Mutations in a minibinder against RecX

The target was the regulatory protein RecX from Cellvibrionales, possibly a single domain of it.

Target sequence: MSNNHKDSVDLTPQIRRAAMDLLARREHSRRELATKLARRFCEEDTPEVLDGLERDGLLSDRRFCESYTRMRSEAGFGPLRLRAELRQRGVAEGVIAEVWDELPLDWWQALCRLNEKKYRGQECADRRDVARRARFFQQRGFPPDLIGDLLHV

Starting binder sequence: SKEKYKKIMEKIKEVLNKYGDEISEDDLGFLYRYFGVVIRVLLSMAEKEGLSPEEVIERFEKELEFLKDILSEEIMEELYEEVKKLIKQ

Folding the sequences together gives this model.
């Protein structure tokens, strides 16, 4: 049994309030929310609150994945980068796969829109320009086969 | 639905404003955000998971219990009754 004064004080209301303030702004993954709460509260004090929020449906990695994917894909980011970012934020691969299977995602169309926005239909000047554009799309997280199809390489 | 969400949130804000002298500006802002999350999630669960109105109302009541340190019993009772009416419509 801990003699820590914090263990004798129920911080649940304060932690839950902080968590709900964050969730009201946008969806969060459990890991992201835990990281933000650790700025104010000891890591040992938050898991029970986070478990309750998940149980009640107020905290959902699935909803975070959907919201994050929609926002980032609309901003011109591709599947390889989004998957890595979601994994880094603690979303399990199985959740990503299920969510993406349900979303109307068209990565080819997303790549084409990004190309038009960035280059406005201008043809590549030379092989150096082709390589430069390929690196840009790769950095955005598009797979090599789609980039190759777009740039005819 | 978006329309039901708006009606419930308007009623919640109306009740909270009725007791505005008992609630700090800071807490009032937090309560608007708190209930915004709760109602959005509960209505989504009702549509996607088929929760009955009674189940939605039970979960809303549970969320009110977490607010007992900033809401009086009178306010919680009025919120409960008014939201229950709108859930059942």

All structures and all changes in binding described here were predicted by computation, and none was confirmed by measurement.

In the first mutant, Tyr34 to Trp in the binder's second helix, predicted recognition of the target was far poorer. Tyr34 had hydrogen-bonded to the target's Arg16 and rested against its Met20. Tryptophan is bulkier and lacks the hydroxyl, which may explain why no reliable complex emerged. The starting design remained the incumbent.

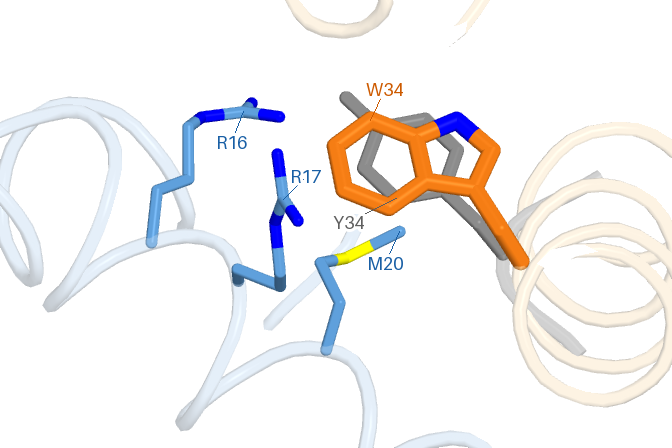
Tyr34 to Trp near target Arg16, Arg17 and Met20, with the old side chain gray, the new one orange and target residues blue. Each close-up shows one of several predicted models, with close polar atoms joined by dashes; only those that persist from model to model count as bonds in the text.

With Phe30 to Asn introduced one turn earlier, the binder's predicted affinity fell sharply. The phenyl ring had lain against the target's Arg17 and Asp21. A small polar amide probably could not cover the same surface, and the mutant found no convincing placement on the target.

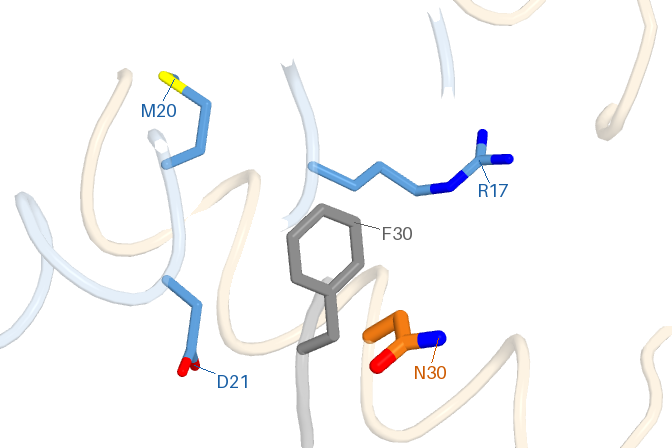
Phe30 to Asn beside target Arg17, Met20 and Asp21.

The computed outcome of Arg33 to Leu, also in the second helix, was a large loss of engagement. Arg33 had formed a salt bridge with the target's Asp21 while touching its Ala24. Leucine offers hydrocarbon but no positive charge, so the missing bridge was a likely reason that the binding mode became uncertain.

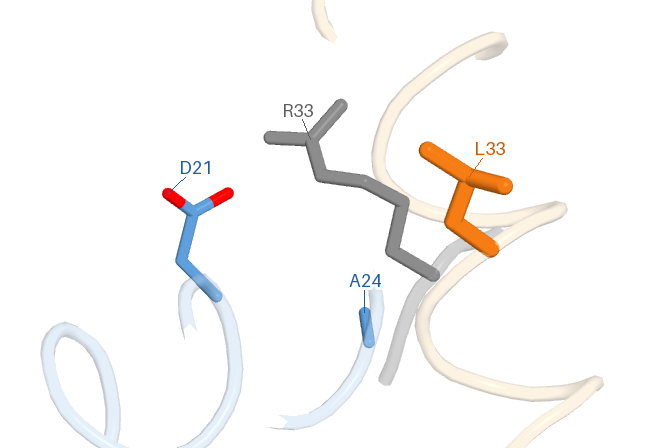
Arg33 to Leu beside target Asp21 and Ala24.

When Asp27 to Thr and Arg40 to Phe were made together, modelled recognition deteriorated badly. These second-helix residues had formed salt bridges with the target's Arg17 and Glu27, respectively, although Arg40 also lay near the like charge of target Arg63. Both charges were removed and no dependable complex was obtained, so neither mutation could be blamed individually.

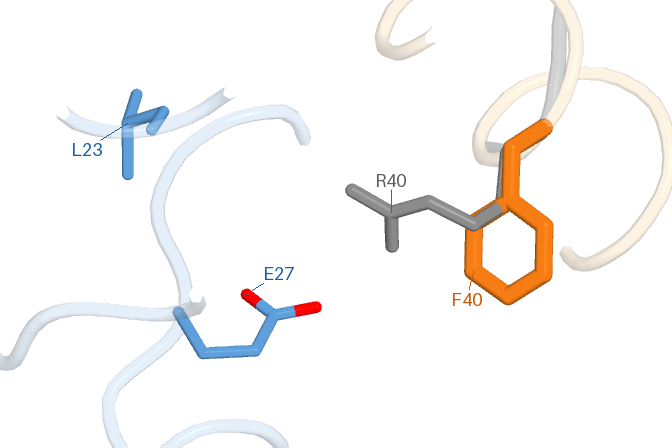
Arg40 to Phe, laid onto the earlier design's pose, with target Leu23 and Glu27.

Val41 to His in the second helix, combined with Phe66 to Ser in the third, greatly weakened predicted binding. Val41 had leaned on the target's loop residue Leu58, and Phe66 on its Arg16. Polar replacements plausibly suited these packing roles poorly, but the mutant had no trustworthy pose and their effects could not be separated.

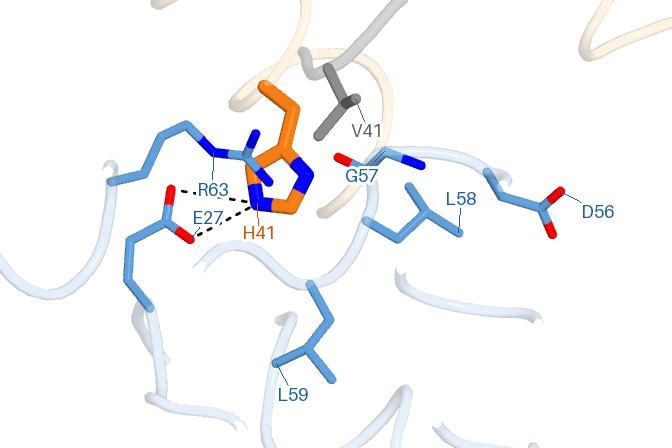
Val41 to His among target Glu27, Asp56, Gly57, Leu58, Leu59 and Arg63.

In the Phe30 to Tyr mutant, predicted recognition was better, and it became the incumbent. Tyrosine lay against the target's Arg17 and Asp21 just as phenylalanine had. Together with the asparagine result, this suggested that the position needed an aromatic ring. The added hydroxyl may have suited the charged surroundings, although no new contact accounted for the gain.

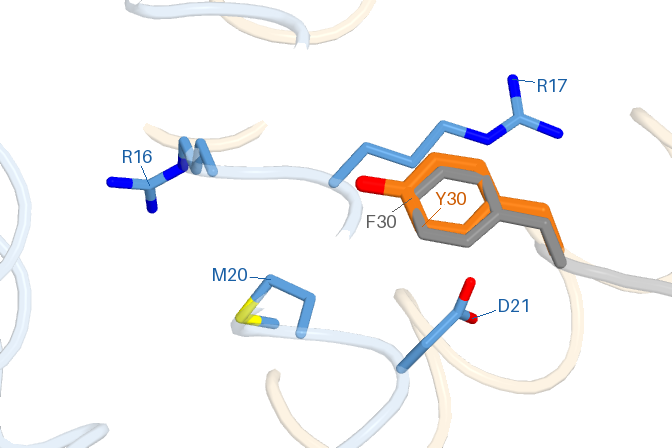
Phe30 to Tyr with target Arg16, Arg17, Met20 and Asp21.

With Tyr34 to Asp introduced, predicted affinity fell far below the incumbent's, and the binder could not be placed with confidence. In the incumbent, Tyr34 rested on the target's Met20, a greasy partner ill suited to a short carboxylate. Since the larger tryptophan had also fared badly, the site seemed to require something close to tyrosine's size and shape.

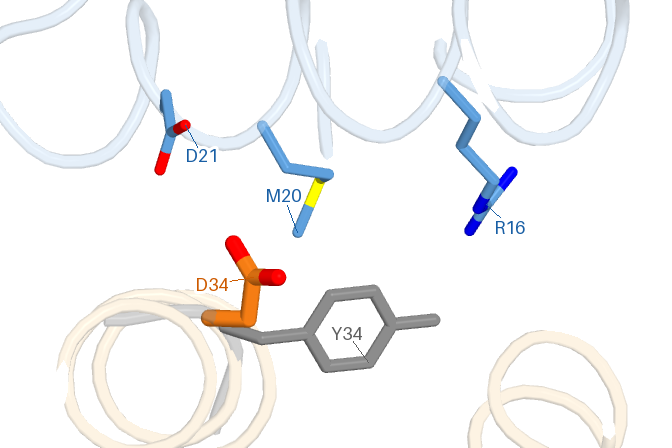
Tyr34 to Asp, laid onto the earlier design's pose, with target Arg16, Met20 and Asp21.

The computed outcome of Gly20 to Ala in the binder's first helix, together with Glu58 to Lys in its third, was an improvement, and both were carried forward. Neither position touched the target consistently before or after, and binder Val41 lost its contact with target Gly57, so the contacts did not explain the result. Alanine may have steadied the helix, and lysine made the binder less negative, but neither mutation was tested alone.

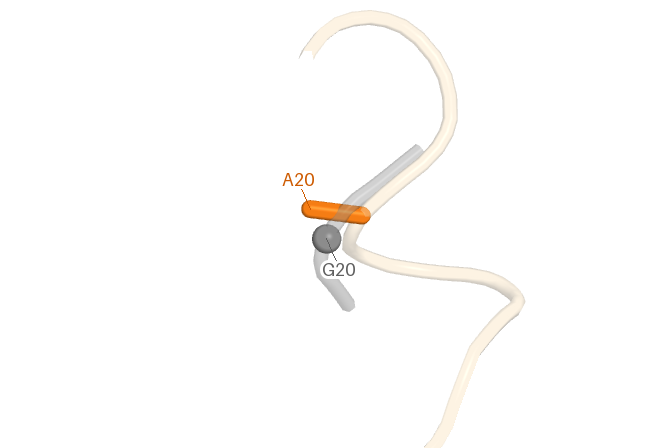
Gly20 to Ala in the binder, with no target residue close enough to be drawn.

When Glu63 to Tyr was made in the third helix, modelled recognition deteriorated. Glu63 had formed a salt bridge with the target's Arg16 while sitting near the like charge of its Asp56. Tyrosine hydrogen-bonded to the Asp56 backbone and lay against Asp56 and Leu58. Elsewhere, binder Asp26 gained a backbone hydrogen bond to target Arg17, and Tyr30 reached target Met20. These additions apparently did not compensate for losing the link to Arg16, and Glu63 stayed.

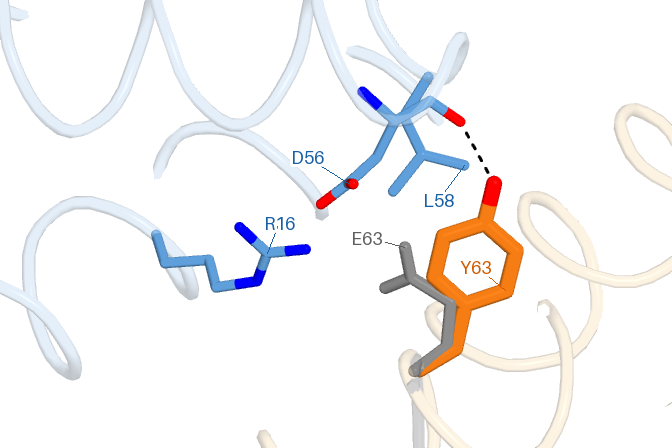
Glu63 to Tyr with target Arg16, Asp56 and Leu58.

Val37 to Leu, in the second helix, left predicted binding essentially unchanged. Valine had sat on a hydrophobic patch formed by the target's Met20, Leu23 and Ala24, and leucine kept those partners while extending to Leu58. However, binder Arg40 lost its salt bridge with target Glu27, and both Arg40 and Val41 lost their proximity to target Arg63. The gains and losses may have cancelled, and the incumbent kept valine.

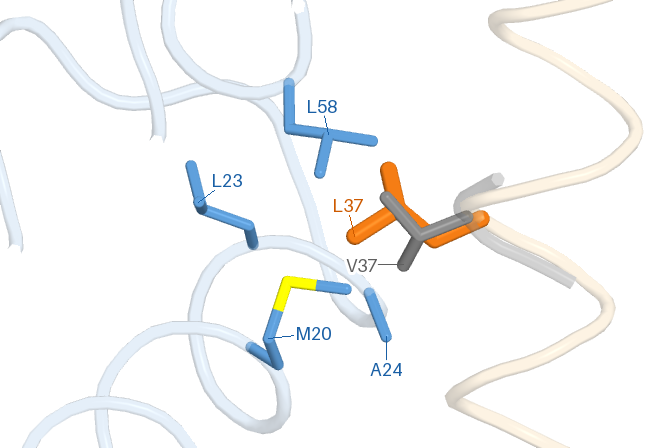
Val37 to Leu against target Met20, Leu23, Ala24 and Leu58.

In the Met45 to His mutant, predicted recognition was poorer. Met45, farther along the second helix, had only grazed the target's Asp56, whereas histidine settled against the loop at Gly57. The binder's salt bridges from Asp26 to target Arg17 and from Lys48 to target Glu66 disappeared, as did the Val41 contact with target Arg63. The rigid ring may have shifted the binder slightly, and it was not kept.

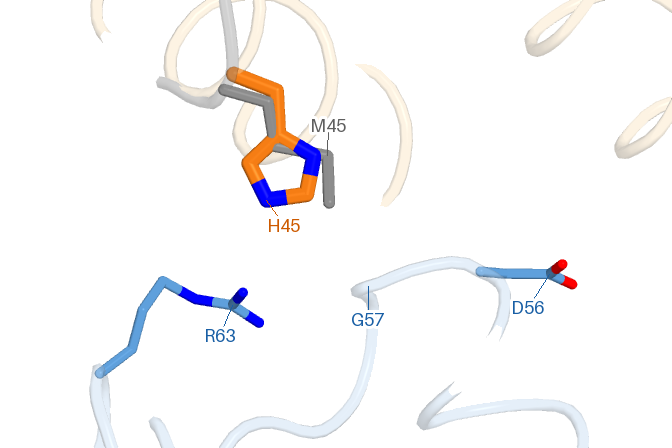
Met45 to His near target Asp56, Gly57 and Arg63.

With Arg33 to Lys introduced, predicted affinity held about steady. Lysine preserved the salt bridge to the target's Asp21 and the contact with its Ala24. The Asp26 backbone hydrogen bond to target Arg17 and the Tyr30 contact with target Met20 also appeared, without evident benefit. Set against the leucine result, this suggested that positive charge mattered more than which residue supplied it. The incumbent retained Arg33.

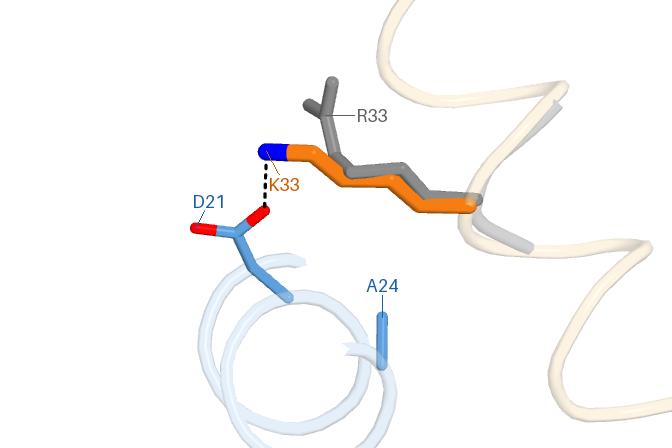
Arg33 to Lys beside target Asp21 and Ala24.

The computed outcome of Lys62 to Asn, in the third helix, was no real change in engagement. Lys62 had formed a salt bridge with the target's Asp56 but also lay close to its positively charged Arg55. Asparagine made no lasting contact with the target. Attraction and repulsion may have been given up in similar measure, and Lys62 stayed.

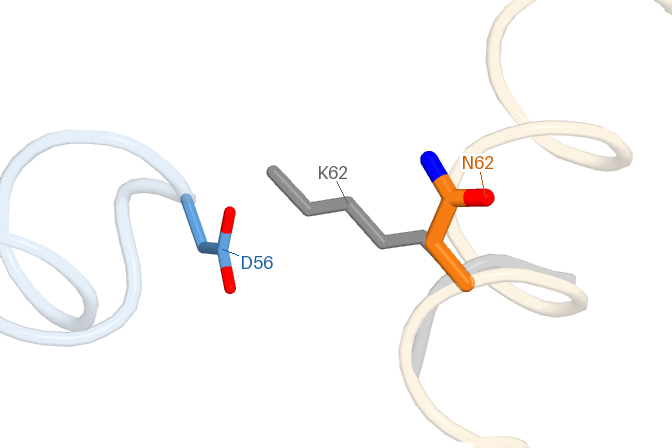
Lys62 to Asn near target Asp56.

When Asp27 to Gln and Glu63 to Arg were made together, modelled recognition deteriorated severely and no credible complex remained. The binder's acids had paired with the target's Arg17 and Arg16, respectively. Glutamine removed one negative charge, while arginine reversed the other and would be expected to repel Arg16, even if it could attract target Asp56. Either mutation, or both, could have caused the loss.

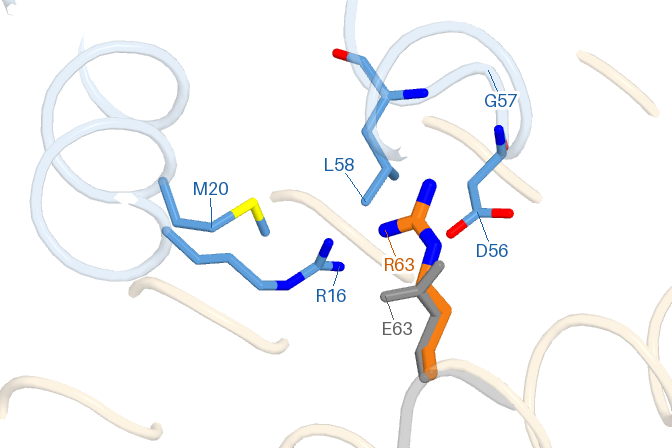
Glu63 to Arg, laid onto the earlier design's pose, with target Arg16, Met20, Asp56, Gly57 and Leu58.

Val38 to Phe, in the second helix, greatly weakened predicted binding. Valine had made only glancing contact with the target's Met20 and Leu58. The mutant gave no well-defined complex, so the light contact evidently did not mean there was room for a ring. Phenylalanine may have crowded the interface or the binder's own core.

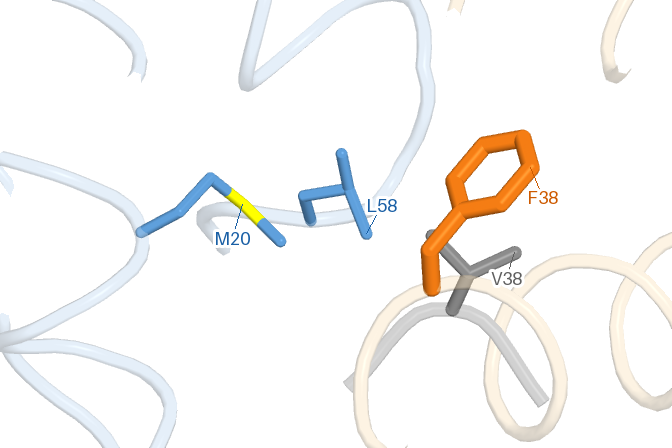
Val38 to Phe near target Met20 and Leu58.

In the Glu63 to Gln mutant, predicted recognition was better, and it replaced the incumbent. Glutamate had been attracted to the target's Arg16 but repelled by its Asp56. The neutral amide, which can both accept and donate hydrogen bonds, bonded to each. Keeping Arg16 engaged while relieving the repulsion probably explained why it outperformed both glutamate and tyrosine. Tyr30 also reached target Met20, though it had done so in mutants that brought no gain.

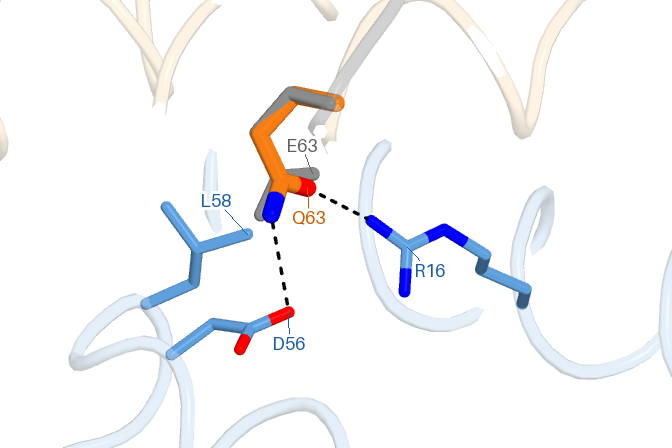
Glu63 to Gln with target Arg16, Asp56 and Leu58.

This last mutant was the best overall and was predicted to bind far better than the starting design, with a confidently modelled interface. It carried Gly20 to Ala, Phe30 to Tyr, Glu58 to Lys and Glu63 to Gln.

Final binder sequence: SKEKYKKIMEKIKEVLNKYADEISEDDLGYLYRYFGVVIRVLLSMAEKEGLSPEEVIKRFEKQLEFLKDILSEEIMEELYEEVKKLIKQ

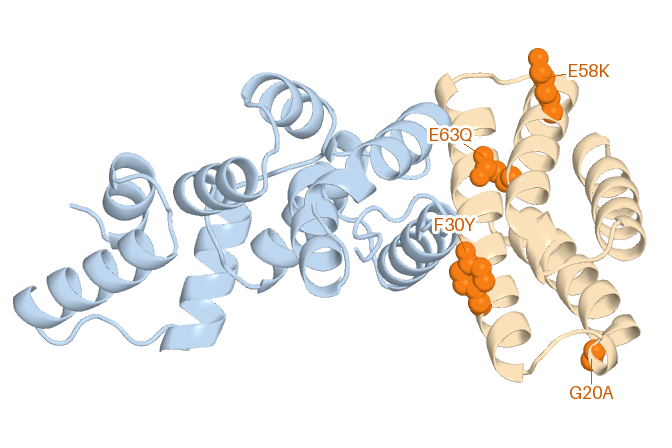
The whole final complex, with the target pale blue, the binder pale orange and the side chains that differ from the start as orange spheres.

The predictions favored a binder whose second helix laid aromatic and compact hydrophobic side chains along the target helix running from Arg16 to Ala24. Binder position 30 called for a ring, preferably tyrosine, and position 34 for tyrosine. Position 37 accepted valine or leucine, while position 38 did far better with valine than with phenylalanine. Around this core, the predictions favored arginine or lysine at 33 facing target Asp21, and neutral glutamine at 63 between target Arg16 and Asp56.

The binder's Asp27, Arg40, Val41 and Phe66, facing target Arg17, Glu27, Leu58 and Arg16 respectively, also appeared worth keeping, although they were changed only in double mutants. The Lys62 salt bridge seemed dispensable. The predictions argued against removing the ring at 30 or the charge at 33, putting tryptophan or aspartate at 34, and adding rings at 38, 45 or 63, even where a ring made new contacts.